Target, a green plant DC-UbP/UBTD2 N-terminal domain-containing protein (possibly just one domain of it): MGCIGSSQSKGEVNIKKVQKPKPWKHPQSITMSELRRMREEFWDTAPHYGGQKEIWDALKAASESDISLTQAIVDSAGIIVANADMTICYDERGARYELPKYVLSEPTNLIRDS

Starting antibody Fv: VH: QVQLQQSGPELVRPGASVKMSCKASGYTFTGRFMHWVKQRPGQALEWIGMINIKSGSTTLNQKFRGKATLNVDKSSNTAYMQLSSLTSEDSAVYYCARLLFGRNYWGQGTTLTVSS VL: DIQMTQSPASLSASVGETVTITCRASENIRSLLTWYQQKQGKSPQLLVYNADSLAEGVPSRFSGSGSGTQFSLKINSLQPEDFGGYFCQHFGKNSLTFGGGTKLEVK

Predicted complex (target, then binder):
């Protein structure tokens, strides 16, 4: 029987699987407290420069989730992952969302304070 | 603006099957999933499953495996759910829904009555 | 399988009162908890997503809070239109889970 709806026999390119960023170093060693403050500032500021609030909220939730839940959030929200590490994403309206690596993972040269 | 229009009420006999539809309209078809939800009178919502409207892949609540079948026709922007081997326990309102982060779109519901 | 336990199942209150409805998840769901209002005979309406974010058009007397396993929906200064059903919901990897619901009735 033929496939139902969107089923295709070949060439289906739908959902890019997300993955963690590769290990990376920040230009300067930073503390955990500084990283937290940088992340808070990013998430507070980025939505003012474009995009949709609900998409920014979804990206933040995904950034705090394990990879399988991240994938579920991205798929549910209609987020298009241009880079598998999620540093460049789009919504279905074409708006572009850039995420710095520091909101997606910890740098290898993080200083753990306190 | 996105609207989900569901097919009309159904009155059927035990043992029969029924197929109900959910037509999406609007200029932006956001997200990738159409969800189906059951609600018996005075009871909580119960998730039946979801279908990826792009690929046609389905995920069902285990309780509904063998009971519900989900399909989508992309050319008409219509999702379908078939319920088989109907019993009185299947009498309920059935919703289709697009459950997006921060936004939801619900159909008006299809009432199914299974009566001997 | 994540289970959502919602309480109370029913609640009587007067216009102007403040009420709190709670939802507990069987395991850590971080902030992925949604609240809905459902009037008799109507489809659910989104109130809160991501535990504490109000949906567009929802009055500020509604607020959500919590993370991990414990979540609350608070309604300050109840209005006549606030009486009805309330549900929590979690979106997981392979499923959606709804709480059992709370009927908020006028006293």
């Amino acid at each position: 029987m033929g496939c139902i709806g969107s089923s295709q026999s070949k060439g289906e390119v739908n959902i890019k699987k997300v993955q963690k960023p590769k290990p990376w170093k920040h230009p300067q060693s930073i503390t955990m407290s500084e990283l937290r403050r940088m992340r808070e500032e990013f998430w507070d500021t980025a939505p003012h420069y474009g995009g949709q609030k609900e998409i920014w909220d979804a990206l933040k939730a995904a950034s705090e989730s394990d990879i399988s839940l991240t994938q579920a959030i991205v798929d549910s929200a209609g987020i298009i992952v241009a880079n598998a590490d999620m540093t460049i994403c789009y919504d279905e309206r074409g708006a572009r969302y850039e995420l710095p690596k520091y909101v997606l993972s910890e740098p290898t040269n993080l200083i753990r304070d306190s | 603006q996105v609207q989900l229009q569901q097919s009309g009420p159904e009155l059927v006999r035990p043992g029969a099957s029924v197929k109900m539809s959910c037509k999406a309209s609007g200029y932006t078809f956001t997200g990738r999933f159409m969800h189906w939800v059951k609600q018996r009178p005075g009871q909580a919502l119960e998730w039946i499953g979801m279908i990826n409207i792009k690929s046609g892949s389905t995920t069902l609540n285990q309780k509904f495996r063998g009971k519900a079948t989900l399909n989508v026709d992309k050319s008409s922007n219509t999702a379908y759910m078939q319920l088989s081997s109907l019993t009185s326990e299947d009498s309920a309102v059935y919703y289709c829904a697009r459950l997006l982060f921060g936004r939801n779109y619900w159909g008006q519901g299809t009432t199914l009555t299974v009566s001997s | 399988d994540i289970q959502m336990t919602q309480s109370p199942a029913s609640l009587s209150a007067s216009v102007g009162e403040t009420v709190t409805i709670t939802c507990r998840a069987s395991e850590n769901i971080r902030s992925l908890l949604t609240w809905y209002q459902q009037k008799q005979g109507k489809s659910p309406q989104l109130l809160v997503y991501n535990a504490d974010s109000l949906a567009e058009g929802v009055p500020s007397r509604f607020s959500g809070s919590g993370s991990g396993t414990q979540f609350s929906l608070k309604i300050n200064s109840l209005q006549p239109e606030d009486f009805g059903g309330y549900f929590c919901q979690h979106f997981g990897k392979n499923s959606l889970t709804f709480g059992g619901g709370t009927k908020l009735e006028v006293k």

The site was a mostly helical surface, running from the charged K53, E54 and D57 past the nonpolar L69, A72 and I73 to D75 and S76, with loop residues such as I15 and E92 alongside. Antibody residues carry H: for the heavy chain or L: for the light chain, numbered sequentially along each, while target residues have no prefix. All structures and binding effects here were computed, not measured. Each design was built on and compared with the best so far, called the parent sequence.

## Design 1: L:F91N

L:F91N was predicted to be very harmful. In CDR-L3, L:F91 had rested against A72 and S76, but with asparagine the model found no reliable placement for the antibody. A small polar amide probably could not replace the ring's broad nonpolar cover over these small residues.

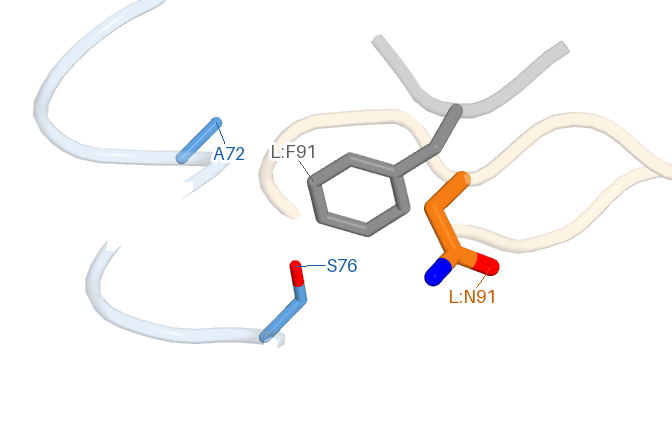
L:F91N near A72 and S76, with the old side chain in gray, the new one in orange and target residues in blue. Only one of the repeated predictions is pictured each time, with dashes for its possible hydrogen bonds; only those that persist from model to model count as bonds in the text.

## Design 2: H:S55A/L:R30Q

H:S55A/L:R30Q underperformed badly in silico. H:S55 in CDR-H2 had made no steady target contact, whereas L:R30 in CDR-L1 had hydrogen-bonded to the E64 backbone. The variant's binding mode was uncertain. Losing arginine's reach and charge was a plausible cause, though neither change was tested alone.

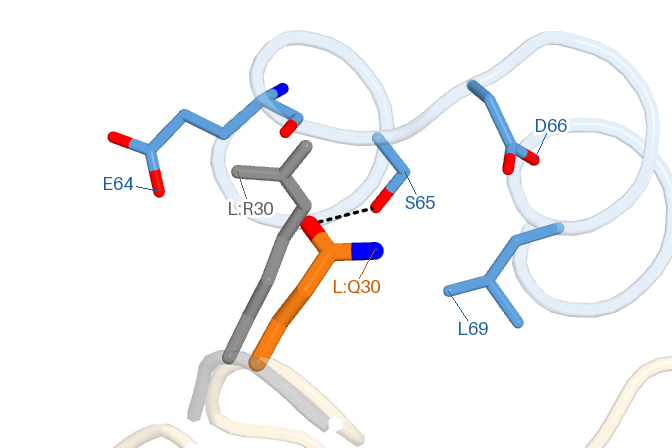
L:R30Q beside E64, S65, D66 and L69.

## Design 3: H:F101S/L:F91R

H:F101S/L:F91R came out far behind in the prediction. H:F101 in CDR-H3 had lain across D57, A58, A61 and A77, and L:F91 had covered A72 and S76. With both rings replaced by polar groups, no convincing complex emerged. Alanine-rich surfaces generally suit nonpolar partners, but the damage could not be divided between the changes.

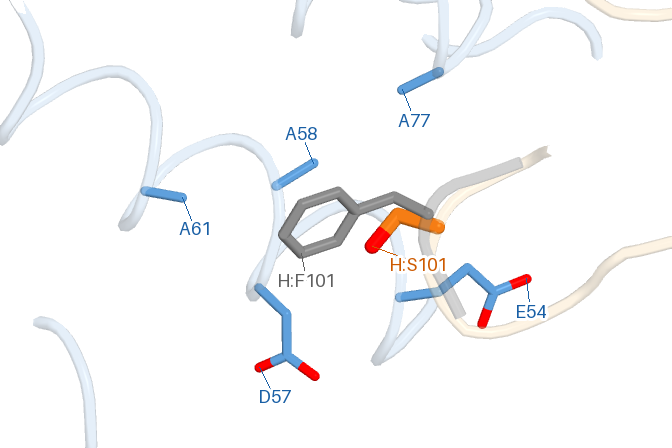
H:F101S, laid onto the parent's pose, with E54, D57, A58, A61 and A77.

## Design 4: L:K93G

L:K93G was predicted to bind more tightly. The CDR-L3 lysine had leaned on S68 and hydrogen-bonded to it, while glycine only grazed A72, and the antibody shifted on the target. Removing a long side chain may have allowed a better overall fit, worth more than the lost bond. This design became the parent sequence.

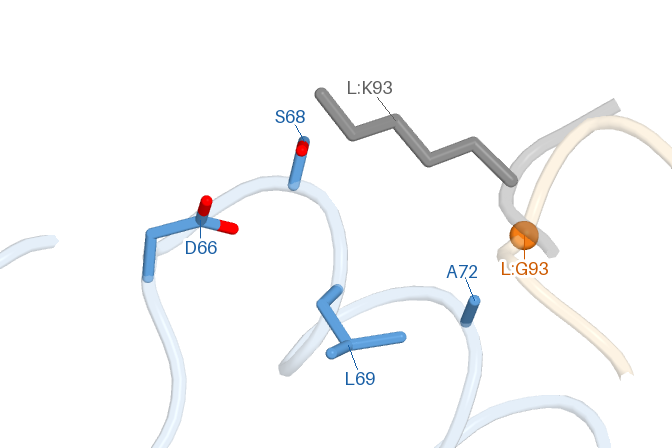
L:K93G with D66, S68, L69 and A72.

## Design 5: H:F33Y/L:R30D

H:F33Y/L:R30D was expected to be a much weaker binder. H:F33 in CDR-H1 had sat against D75 and S76, while L:R30 by now only brushed E64 and L69. The variant could not be placed with confidence. Aspartate may have been repelled by E64, or tyrosine's hydroxyl may have lacked room.

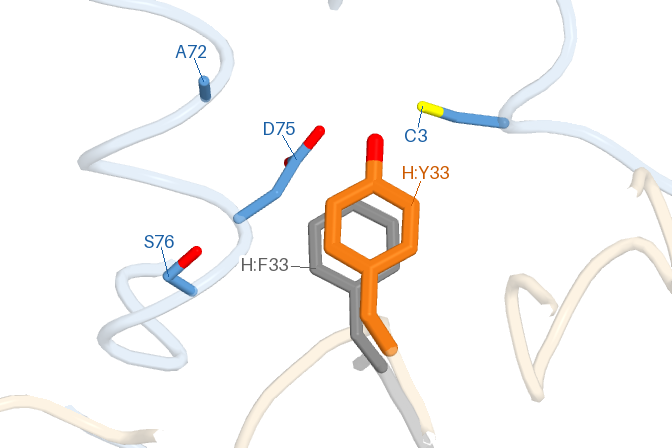
H:F33Y, laid onto the parent's pose, with C3, A72, D75 and S76.

## Design 6: L:Y49H

The prediction put L:Y49H far behind. Although a framework residue, L:Y49 had hydrogen-bonded to K53 and D57 and lain against E54 and D57. Histidine left the complex poorly defined, perhaps because its shorter side chain could not reach the same partners.

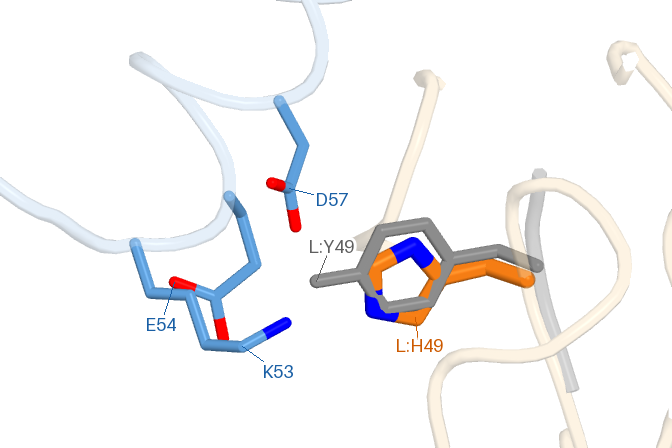
L:Y49H, laid onto the parent's pose, with K53, E54 and D57.

## Design 7: L:L32F

L:L32F was predicted to do considerable harm. The CDR-L1 leucine had nestled against L69 and I73, and phenylalanine yielded no dependable binding mode. Both side chains are hydrophobic, so shape was the likelier problem: a larger, flat ring may not have fitted where the branched leucine did.

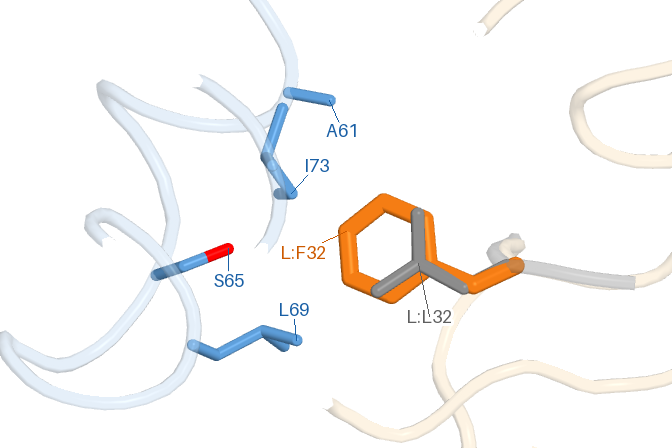
L:L32F among A61, S65, L69 and I73.

## Design 8: H:L99N

In silico, H:L99N underperformed by a wide margin. H:L99 in CDR-H3 had only skimmed S76, yet with asparagine the model could not settle on a placement. So faint a contact did not explain the loss, and leucine may instead have supported the loop's shape.

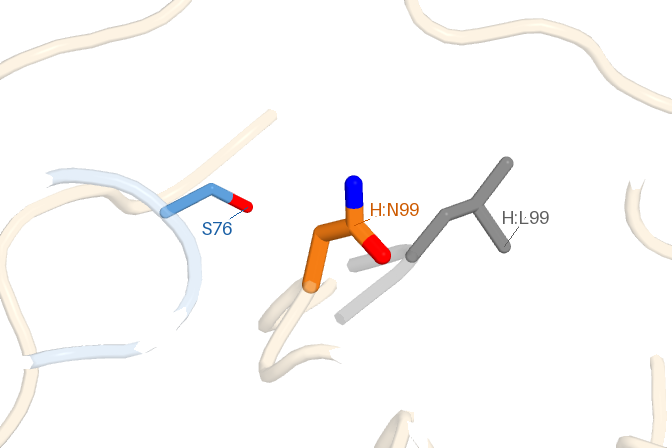
H:L99N next to S76.

## Design 9: H:F33M/H:S57E

H:F33M/H:S57E was predicted to bind much more tightly. Methionine kept the phenylalanine's contacts with D75 and S76. In CDR-H2, where serine had had no steady partner, H:E57 formed a salt bridge with K17.

Elsewhere, H:R32 gained a hydrogen bond to the V74 backbone and contact with G78, and L:R30 settled against E64, although L:L32 lost L69. The new charge pair and the more flexible methionine could both have helped, but neither was tried alone. Both joined L:K93G in the parent sequence.

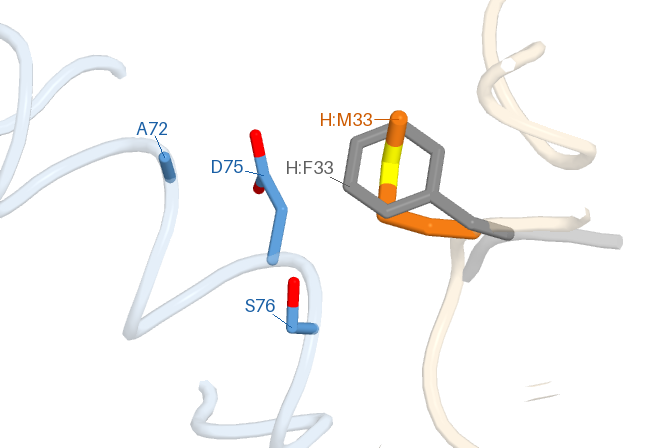
H:F33M with A72, D75 and S76.

## Design 10: H:E57D/L:G93E

H:E57D/L:G93E came out behind in the prediction. Aspartate, one carbon shorter than glutamate, lost the K17 salt bridge. Where glycine had brushed L69 and A72, L:E93 pressed on S68 and L69 but brought its negative charge near D66. L:R30 also stopped resting on E64. New contacts with I15 and L69 elsewhere did not compensate, and either the lost bridge or the repulsion could have been responsible.

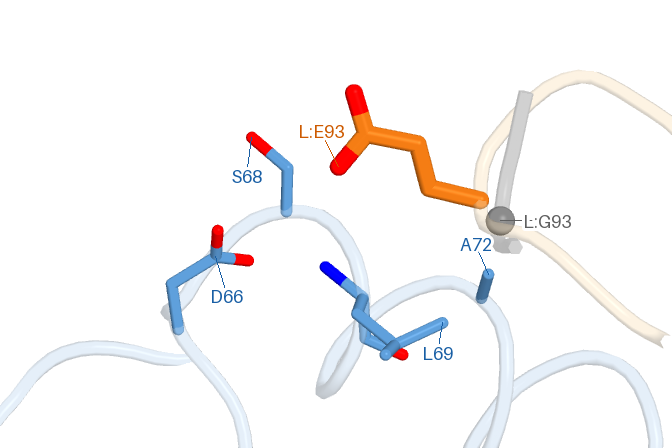
L:G93E with D66, S68, L69 and A72.

## Design 11: H:G31R/L:N94Y

H:G31R/L:N94Y was expected to bind far more weakly. The backbone of H:G31 in CDR-H1 had hydrogen-bonded to E92, whereas arginine made only glancing contacts there and nearby. In CDR-L3, L:N94 had grazed S68, and tyrosine instead met A72 and hydrogen-bonded to D75.

H:R32 gained a salt bridge with E92 but left I15, and H:F29 lost E92 and R93. The disturbance of CDR-H1 may have outweighed the gains, though tyrosine's own effect remained unknown.

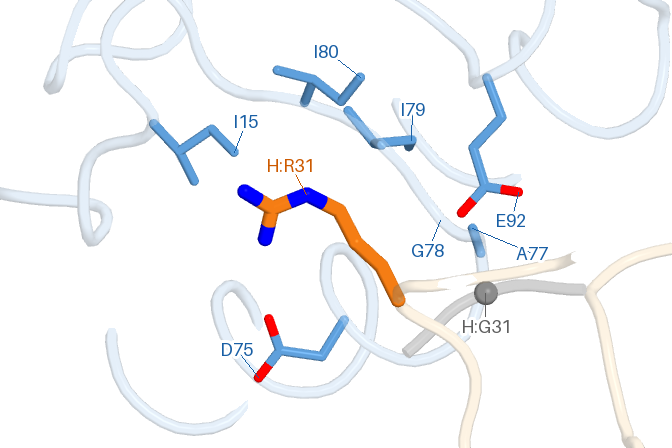
H:G31R with I15, D75, A77, G78, I79, I80 and E92.

## Design 12: H:L99F

H:L99F underperformed in silico. Like leucine, phenylalanine made only faint contact with S76, and neighboring H:L100 gained contact with A77, so the contacts offered no explanation. Together with the larger loss for asparagine, this suggested that both nonpolar character and leucine's shape mattered here.

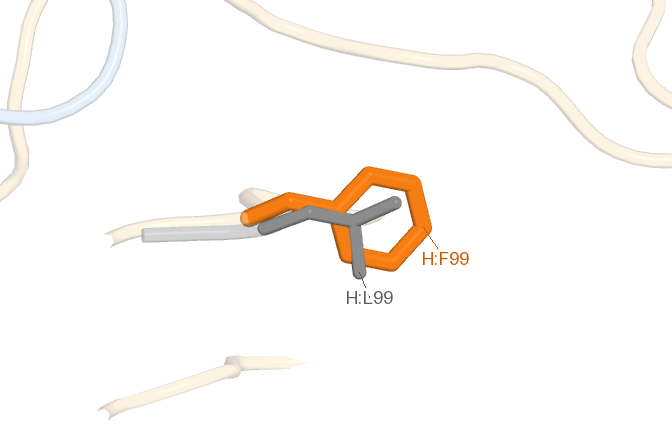
H:L99F, with no target residue close enough to be drawn.

## Design 13: H:R103Y

H:R103Y was predicted to be strongly harmful. The CDR-H3 arginine had sat near the like-charged R93, and tyrosine removed that pairing and lay against E54. However, the antibody shifted. H:T30 and H:G31 lost their backbone hydrogen bonds to E92, and H:R32 gave up I15 while gaining bonds to S76 and E92. Relieving a local repulsion apparently cost a better arrangement elsewhere.

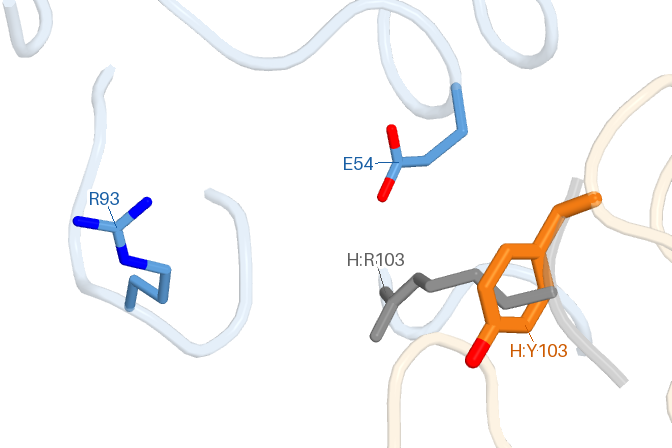
H:R103Y with E54 and R93.

## Design 14: H:G102N

A much weaker binder was expected from H:G102N. The CDR-H3 glycine had scarcely met E54, and asparagine made fuller contact with it, but L:Y49 no longer lay against D57. The added side chain may have crowded this region or altered a loop shape that relied on glycine.

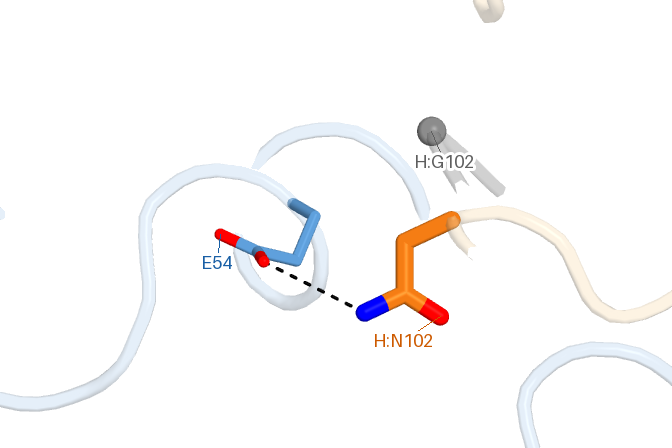
H:G102N beside E54.

## Design 15: H:G31H

H:G31H fell far behind in the prediction. Histidine only brushed G78 and E92, and the backbone hydrogen bonds from positions H:30 and H:31 to E92 disappeared. H:F29 lost R93 and H:R32 lost I15, though H:L100 reached A77. This lone change supported the idea that a side chain here unseated CDR-H1.

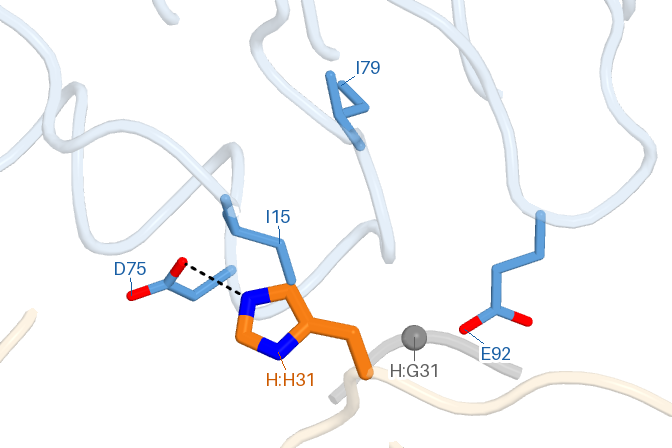
H:G31H, with the old binder laid onto the new pose, near I15, D75, I79 and E92.

## Design 16: H:M33S

H:M33S was predicted to bind much more weakly. Methionine had covered D75 and S76, while serine merely grazed D75. The contacts that H:R32 had gained with V74 and G78 vanished, as did the close fit of L:R30 against E64. Serine was probably too small to fill the space and steady its neighbors.

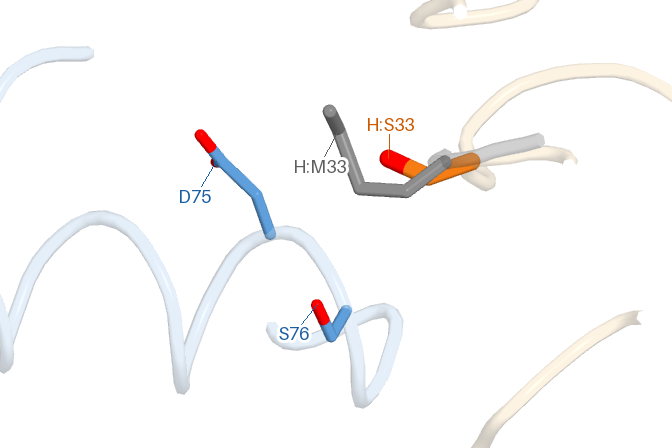
H:M33S with D75 and S76.

## Design 17: H:G31S

H:G31S underperformed heavily in silico. Serine traded the backbone hydrogen bond to E92 for light touches on D75, S76 and G78. H:T30 also lost its bond to E92, and H:F29 lost R93. Even a small side chain disrupted the loop's contacts, suggesting a need for glycine's compactness or backbone freedom.

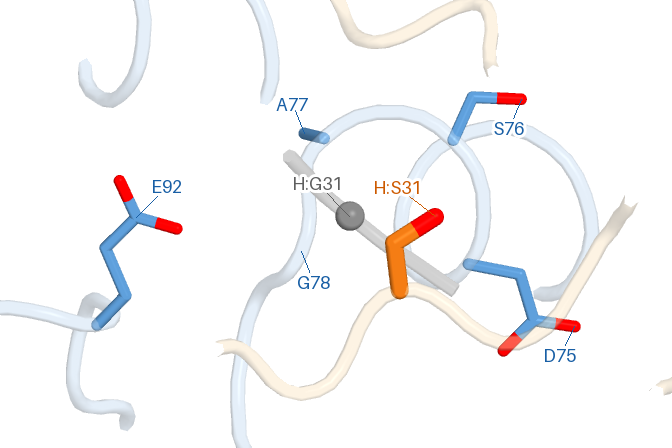
H:G31S with D75, S76, A77, G78 and E92.

## What this target wants from a binder

The best sequence was design 9, carrying L:K93G/H:F33M/H:S57E. It had a confidently modelled interface and was predicted to bind much more tightly than the starting antibody.

Its sequence: VH: QVQLQQSGPELVRPGASVKMSCKASGYTFTGRMMHWVKQRPGQALEWIGMINIKSGETTLNQKFRGKATLNVDKSSNTAYMQLSSLTSEDSAVYYCARLLFGRNYWGQGTTLTVSS VL: DIQMTQSPASLSASVGETVTITCRASENIRSLLTWYQQKQGKSPQLLVYNADSLAEGVPSRFSGSGSGTQFSLKINSLQPEDFGGYFCQHFGGNSLTFGGGTKLEVK

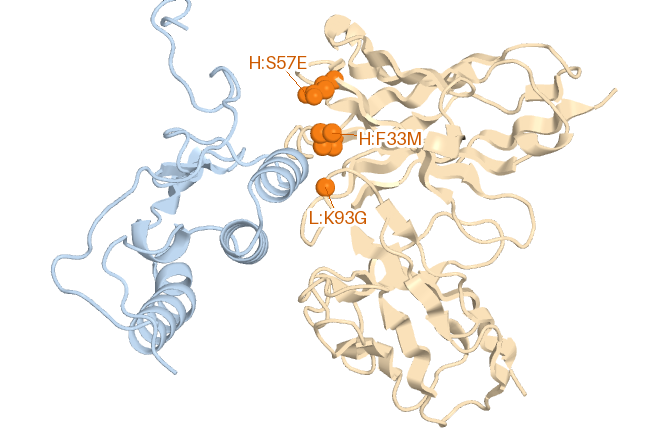
The whole final complex, with the target in pale blue, the binder in pale orange and side chains that differ from the start as orange spheres.

The predictions favored a CDR-H1 lying close to the target, with glycine at H:31 and backbone hydrogen bonds from H:T30 and H:G31 to E92. H:R32, never itself changed, formed a salt bridge with D75 and bonded to the nearby backbone. H:33 suited a sizable nonpolar side chain such as methionine over D75 and S76, and the best design had a glutamate at H:57 long enough to reach K17.

Along the helices, the predictions favored phenylalanine at L:91 against A72, tyrosine at L:49 for D57, and glycine at L:93. H:F101 over A58 and A61 and L:R30 beside E64 also looked worth keeping, though they were only replaced alongside other changes.

The predictions argued against side chains at H:31 or H:102, polar replacements for the contacting phenylalanines, serine at H:33, and probably acidic groups near E64 or D66. They also favored leaving L:L32, H:L99 and H:R103 alone, since even adding a contact or removing an apparent repulsion could leave the modelled interface worse overall.